Mutating a minibinder against a head-closure protein

The target is the head-closure protein of an unclassified Caudoviricetes virus.

Target sequence: MEVFKATKKPVTIEAIRFVETSRTQRKFGVSIEHNGMEVARFIGKPTRFPTVPDGTPQGKIVAVIETLEGDMHAELGDYIIKGVQGEFYPCKPEIFNATYNIHE

Starting binder sequence: MEQINVFIPEKSTLVIPPLKDLKDFEKELKEEGIKRVQVSKNFGKMSKEKAIKKANEIGEKYGMELVEVGELEGYQIIYAVWDKNQ

Structure prediction before any mutation:
């Protein structure tokens, strides 16, 4: 079997970027507003937002999304892509920008 | 200081208070009319068995229903999630 070249057929997908919209110090600690509920509605599955260590006191927010094949996770700034078969997966912004054009 | 994550779905907002302040914070949320929160905590590198025991102790102390103890692959951490209706 030989190595061959192929070009992928163009497809249009849907995506949403998981983003922080504001951050405010409050009486009971830092308050971080993000679009996680819009992400959850896009996926239509139970979604959780734990933090992971990143060298800061608050840590980094991760969206954990329940899928048929197990949980997947996305960090703030990642895109969540709905594939052509309806599957959801995260994509790093640098990879997304290199591989997709956003339709306006 | 030990912290805990309090996610407020109605506002799509995460607040990270000290755990010792959780009851006072919940009182303010109730006064604001907030009905539901999703609480979570990062236990770090801990065995799942030890984390479940600790998560159940926290859930009992603060009146929260434990929903999940999971692992974030790649970060090698165990986390817990509770639901709380107010």
């Amino acid at each position: 079997m030989e190595v061959f070249k192929a070009t992928k057929k163009p497809v249009t997908i849907e995506a949403i970027r998981f983003v922080e919209t504001s951050r405010t110090q409050r009486k009971f600690g830092v308050s971080i507003e993000h679009n996680g509920m819009e992400v959850a509605r896009f996926i239509g599955k139970p979604t959780r937002f734990p933090t992971v260590p990143d060298g800061t006191p608050q840590g980094k927010i991760v969206a954990v999304i329940e899928t048929l094949e197990g949980d997947m996770h996305a960090e703030l700034g990642d895109y969540i892509i709905k594939g052509v078969q309806g599957e959801f997966y995260p994509c790093k912004p640098e990879i997304f920008n290199a591989t997709y054009n956003i339709h306006e | 200081m030990e912290q805990i994550n309090v996610f407020i779905p109605e506002k799509s907002t995460l607040v990270i208070p000290p755990l010792k302040d959780l009851k006072d914070f919940e009182k303010e949320l109730k006064e604001e009319g907030i009905k539901r929160v999703q609480v979570s905590k990062n236990f770090g590198k801990m065995s799942k068995e030890k984390a479940i025991k600790k998560a159940n102790e926290i859930g009992e102390k603060y009146g929260m229903e434990l929903v999940e103890v999971g692992e974030l692959e790649g970060y090698q951490i165990i986390y817990a999630v509770w639901d709380k209706n107010q």

All structures and binding outcomes here are computational predictions, and none has been measured.

The first design combines S12N and V81K. Binder Ser12 pairs its backbone with target His34 and hydrogen-bonds to the backbone of His34, Gly36 and Met37, while binder Val81 rests against target Arg48. Given these mutations, the design is expected to bind less well than the parent sequence, the best design so far. Asn12 loses the backbone pairing and the bonds to Gly36 and Met37, Lys81 finds no stable partner, and binder Phe7 loses its contacts. Crowding at position 12 or repulsion between Lys81 and Arg48 could be responsible.

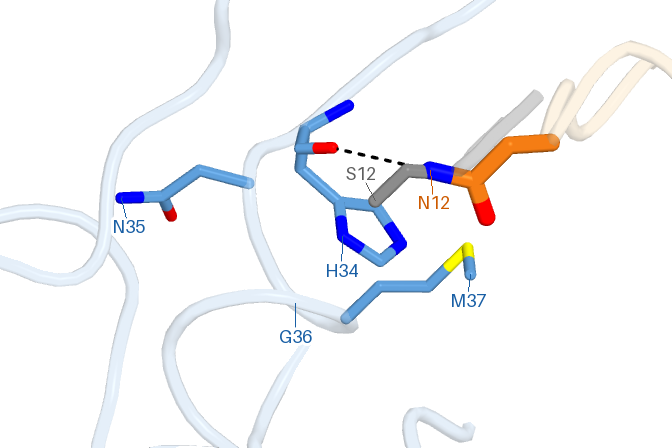
S12N, with the old side chain in gray, the new one in orange, and target His34, Asn35, Gly36 and Met37 in blue. Throughout, dashed lines are the polar contacts of just the one model drawn; some don't hold up in repeat predictions, and the text doesn't count them.

E73L replaces a binder loop glutamate that only grazes target His73. Its computed effect on binding is unfavorable. Leucine makes no closer contact, and a salt bridge between binder Glu28 and target Lys27 disappears. The local contacts do not explain the decline.

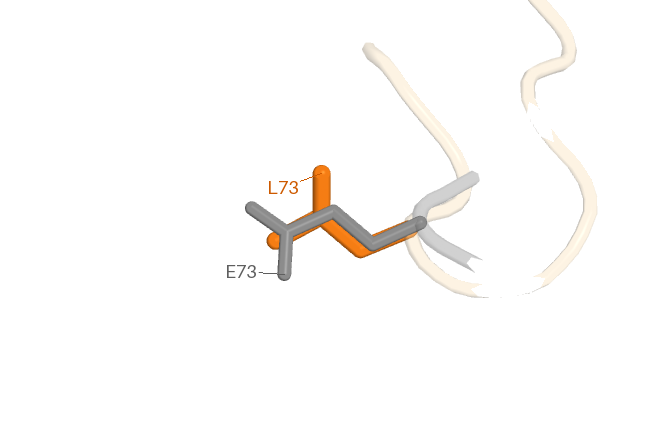
E73L, with no target residue near enough to be drawn.

The next design pairs S12N with F25M, changing the serine bonded to the target backbone and a helix phenylalanine that lies against target Phe28. Set against the parent sequence, it is predicted to be a far weaker binder. Asn12 keeps the backbone pairing and reaches target Asn35 and Glu38, and Met25 still meets Phe28. The bond to Gly36 is again missing, which suggests that serine fits better, although either mutation could contribute.

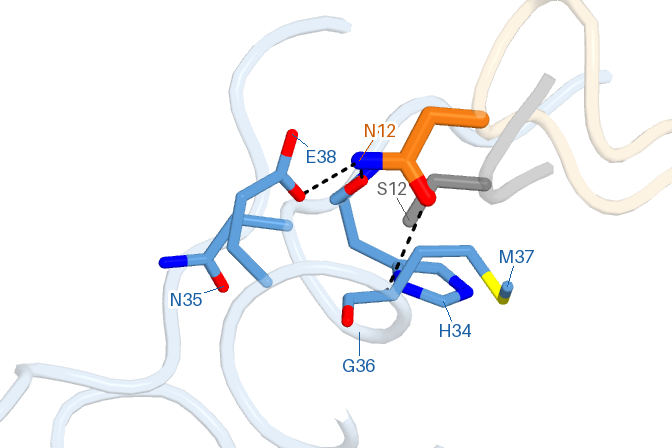
S12N beside the target stretch from His34 to Glu38.

F7Q and S12H alter the same serine along with binder Phe7, whose ring contacts target His34, Met37 and Phe49. With both, the design is expected to fall far short of the parent sequence in binding. No reliable bound arrangement emerges, so new contacts cannot be assigned. Removing an aromatic ring while enlarging the serine may disrupt the patch they share.

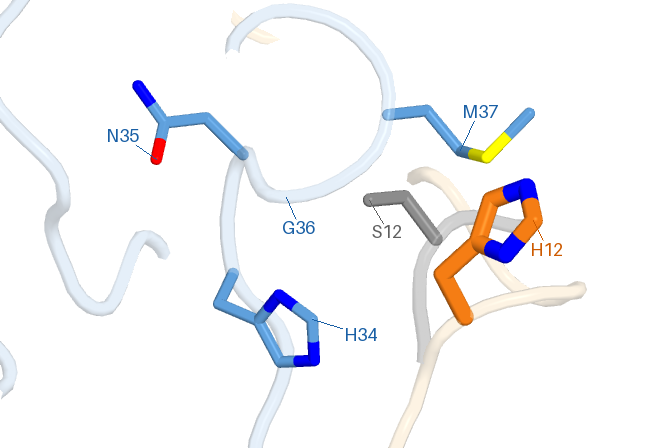
S12H with target His34, Asn35, Gly36 and Met37.

T13I and P18K lie on the binder's second strand, where Thr13 lightly brushes target Ser31, Ile32 and Glu33, and Pro18 skims target Phe28. Their modelled effect on binding is negligible, and neither is kept. Ile13 settles against Glu33, while Lys18 remains marginal. The added packing may be offset by the loss of binder Ile16's side-chain contact with target Val30 and of the salt bridge to target Lys27.

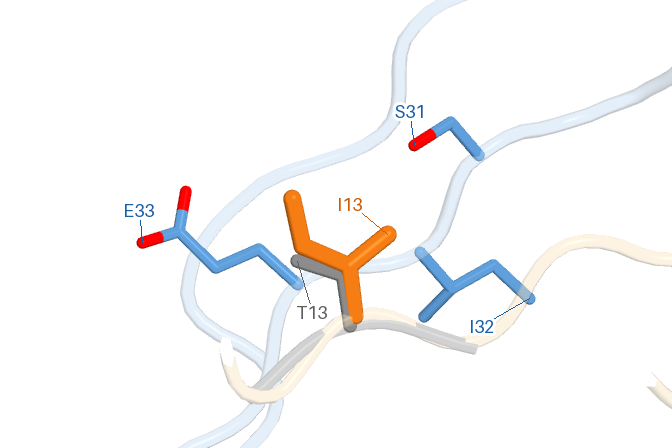
T13I opposite target Ser31, Ile32 and Glu33.

F7H and I16M change the binder's ring at target His34, Met37 and Phe49, and an isoleucine that pairs with the backbone of target Val30 and touches Val30 and Gln58. This design is predicted to bind far more weakly than the parent sequence. Met16 keeps those contacts and adds target Ile32, but His7 holds only Phe49. Binder Pro9 also leaves Met37, and Ser12 loses bonds to His34 and Gly36. The smaller, more polar ring is the likelier cause, though it is not tested alone.

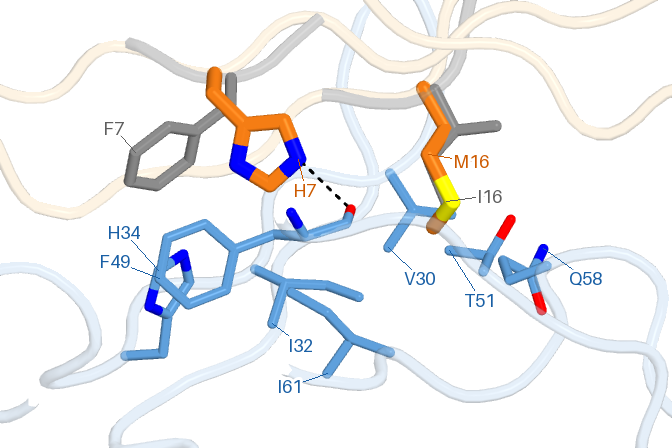
F7H and I16M among target Val30, Ile32, His34, Phe49 and Gln58.

P17L and E71L replace a binder proline that contacts target Phe28 and a glutamate with no lasting target contact. Given this pair, the design is expected to surpass the parent sequence in binding, and both mutations are carried forward. Leu17 still meets Phe28 and binder Val15 gains target Arg26, although some contacts with target Lys27, Val30 and His73 lapse. Leucine may suit the strand better than proline does, but the two mutations cannot be credited separately.

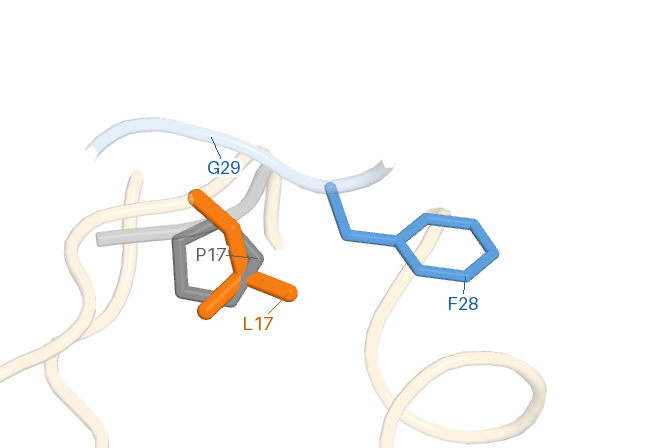
P17L next to target Phe28 and Gly29.

L17F puts an aromatic ring in place of that new leucine against target Phe28. The predicted effect on binding is unfavorable, so leucine stays. Phe17 also contacts Phe28, but binder Thr13 parts from target Glu33, and binder Leu72 from target Pro50. The bulkier ring may shift how the binder sits.

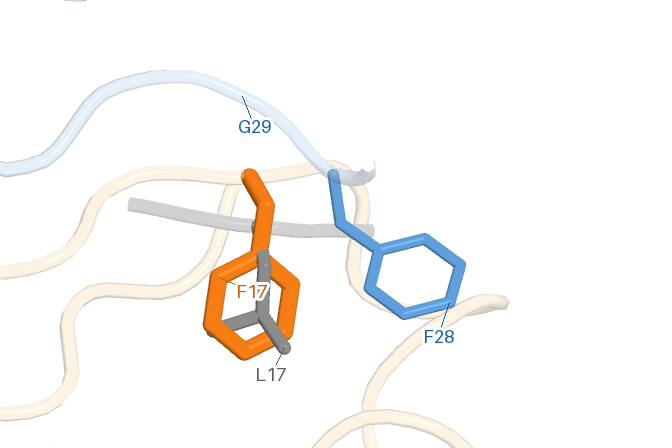
L17F next to target Phe28 and Gly29.

V67I enlarges a valine on the binder's fourth strand that has no consistent target partner. The design is modelled as an equivalent binder to the parent sequence and is not adopted. Isoleucine finds no partner either, which probably explains the indifference.

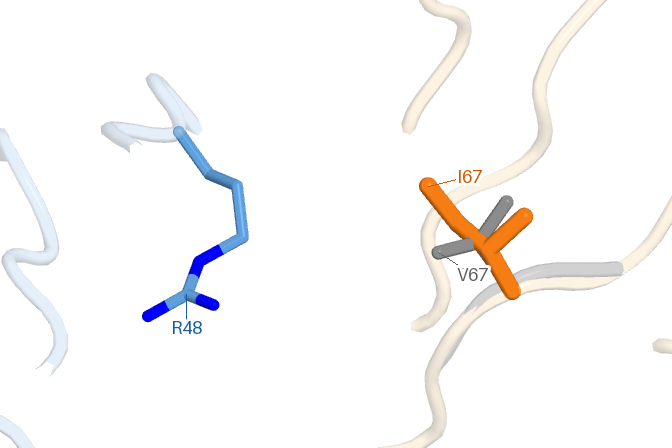
V67I with target Arg48.

Q3K replaces a binder glutamine that scarcely reaches target Pro57. With this mutation, binding is expected to roughly equal that of the parent sequence, which is retained. Lys3 hydrogen-bonds to the Pro57 backbone, while binder Leu72 loses target Pro50. A peripheral bond may be worth little where water can compete for it.

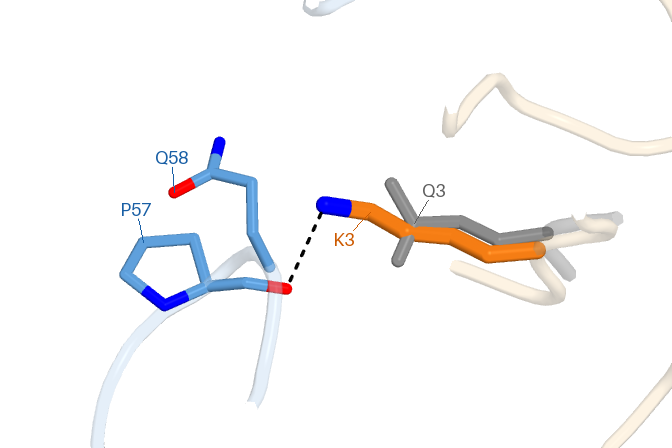
Q3K near target Pro57 and Gln58.

L14N changes a binder leucine that pairs its backbone with target Ile32 and leans on target Ile61. The computed effect on binding is favorable, and this design becomes the parent sequence. Asn14 keeps both contacts and adds hydrogen bonds to target His34 and the Phe49 backbone. Binder Asn5 also moves its bond from target Thr51 to that backbone. The amide appears to satisfy polar groups that a leucine side chain cannot.

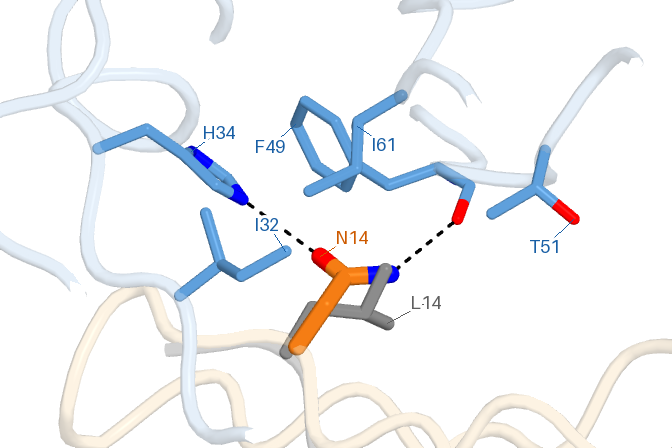
L14N among target Ile32, His34, Phe49, Thr51 and Ile61.

L72M exchanges a binder leucine that lies against target His73. Compared with the parent sequence, the design is predicted to bind about equally, and leucine is kept. Met72 contacts target Val52 and Val62 instead, and binder Asn42 gains target Pro53. One set of packing contacts seems to substitute for another.

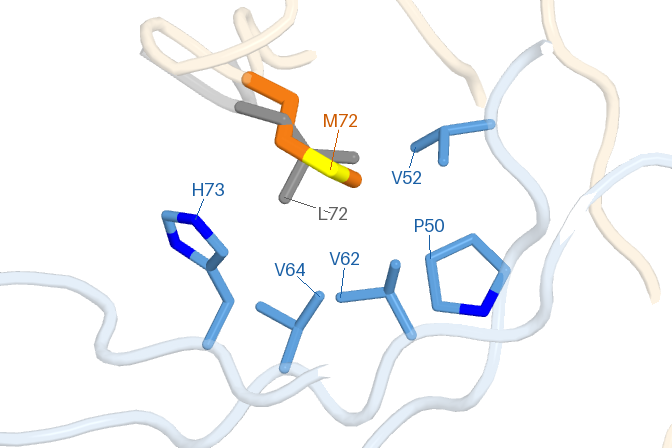
L72M with target Pro50, Val52, Val62, Val64 and His73.

N14L and D21E replace the binder asparagine bonded to target His34 and Phe49, and a helix aspartate that touches target Phe28. Given both, the design is expected to fall short of the parent sequence in binding. Glu21 still touches Phe28, but Leu14 gives up the amide's hydrogen bonds, binder Asn5 returns to target Thr51, and binder Ser12 loses target Gly36. Since L14N alone is predicted to help, its reversal is the likely cause.

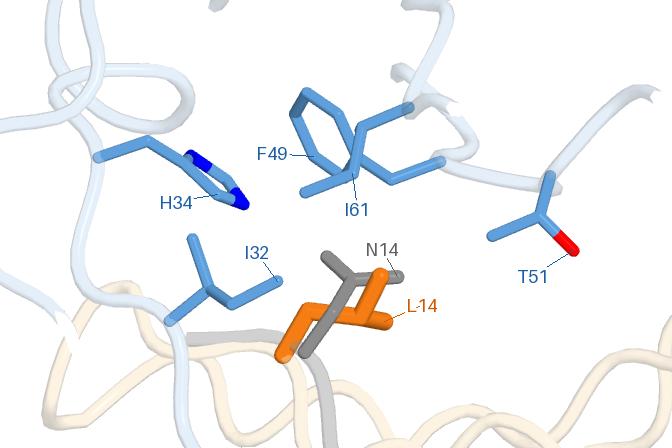
N14L among target Ile32, His34, Phe49, Thr51 and Ile61.

V67Q puts a polar residue in place of binder Val67, which holds no stable target contact. Its predicted effect on binding is essentially nil, and valine stays. Gln67 is likewise unengaged, although binder Leu72 gains target Val64. As with isoleucine, the position seems to matter little to recognition.

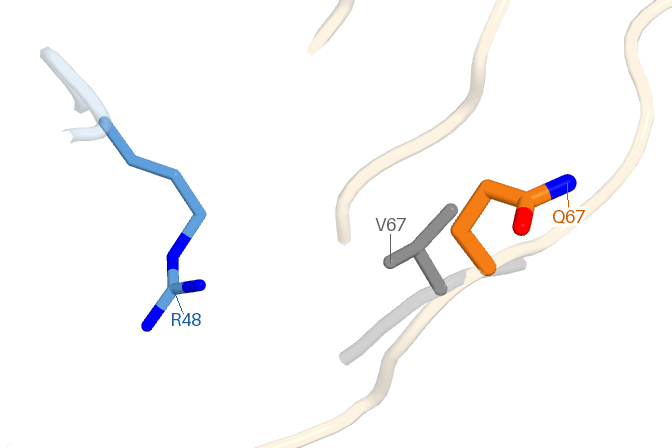
V67Q with target Arg48.

D21E alone lengthens the binder aspartate beside target Phe28. The design is modelled as binding about as well as the parent sequence and is not adopted. Glu21 keeps the contact, and binder Pro18 joins it as binder Leu17 and Asp24 withdraw from Phe28. This apparently even trade supports attributing the earlier pair's decline to N14L.

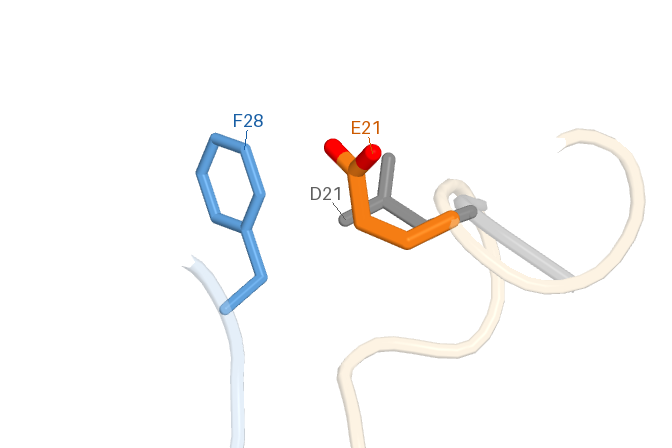
D21E beside target Phe28.

Q3V shortens the binder glutamine at the fringe of target Pro57. With this mutation, the design is expected to about match the parent sequence in binding, and glutamine is retained. Val3 remains just as marginal, while binder Glu68 gains packing against target Arg48. Together with Q3K, this suggests a tolerant position.

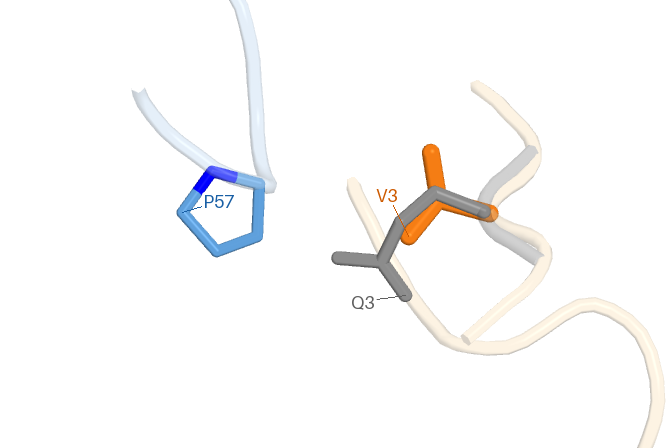
Q3V near target Pro57.

The best design overall carries L14N, P17L and E71L. It has a confidently modelled interface and is predicted to bind far better than the starting binder.

Final binder sequence: MEQINVFIPEKSTNVILPLKDLKDFEKELKEEGIKRVQVSKNFGKMSKEKAIKKANEIGEKYGMELVEVGLLEGYQIIYAVWDKNQ

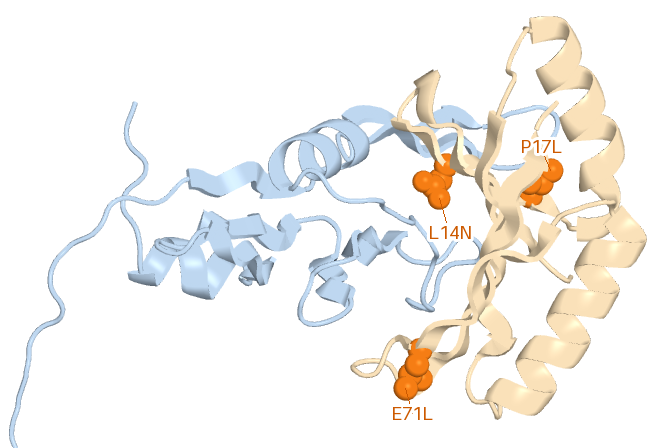
The final complex, with the target in pale blue, the binder in pale orange, and the side chains changed by L14N, P17L and E71L as orange spheres.

The predictions favor a binder strand whose positions 12, 14 and 16 pair with the backbone of target His34, Ile32 and Val30. Along it they favor compact polar side chains where the target offers hydrogen bonds: Ser12 for the backbone around Gly36, and Asn14 for His34 and the Phe49 backbone. Beside these, binder Phe7 supplies an aromatic ring against target His34, Met37 and Phe49. At target Phe28, which the binder's first helix also contacts, leucine is preferred to phenylalanine at position 17, although its gain over proline comes only together with E71L. Binder Tyr75 and Ile77 cover target Val52, and binder Glu68 and Val81 engage target Arg48, but none of these is varied alone.

The predictions disfavor leucine at binder positions 14 and 73, and every design that enlarges Ser12 or makes Phe7 more polar, though those designs all carry two mutations. The substitutions tried at binder positions 3, 13, 18, 21, 67 and 72 do little to computed binding, even when they add a contact.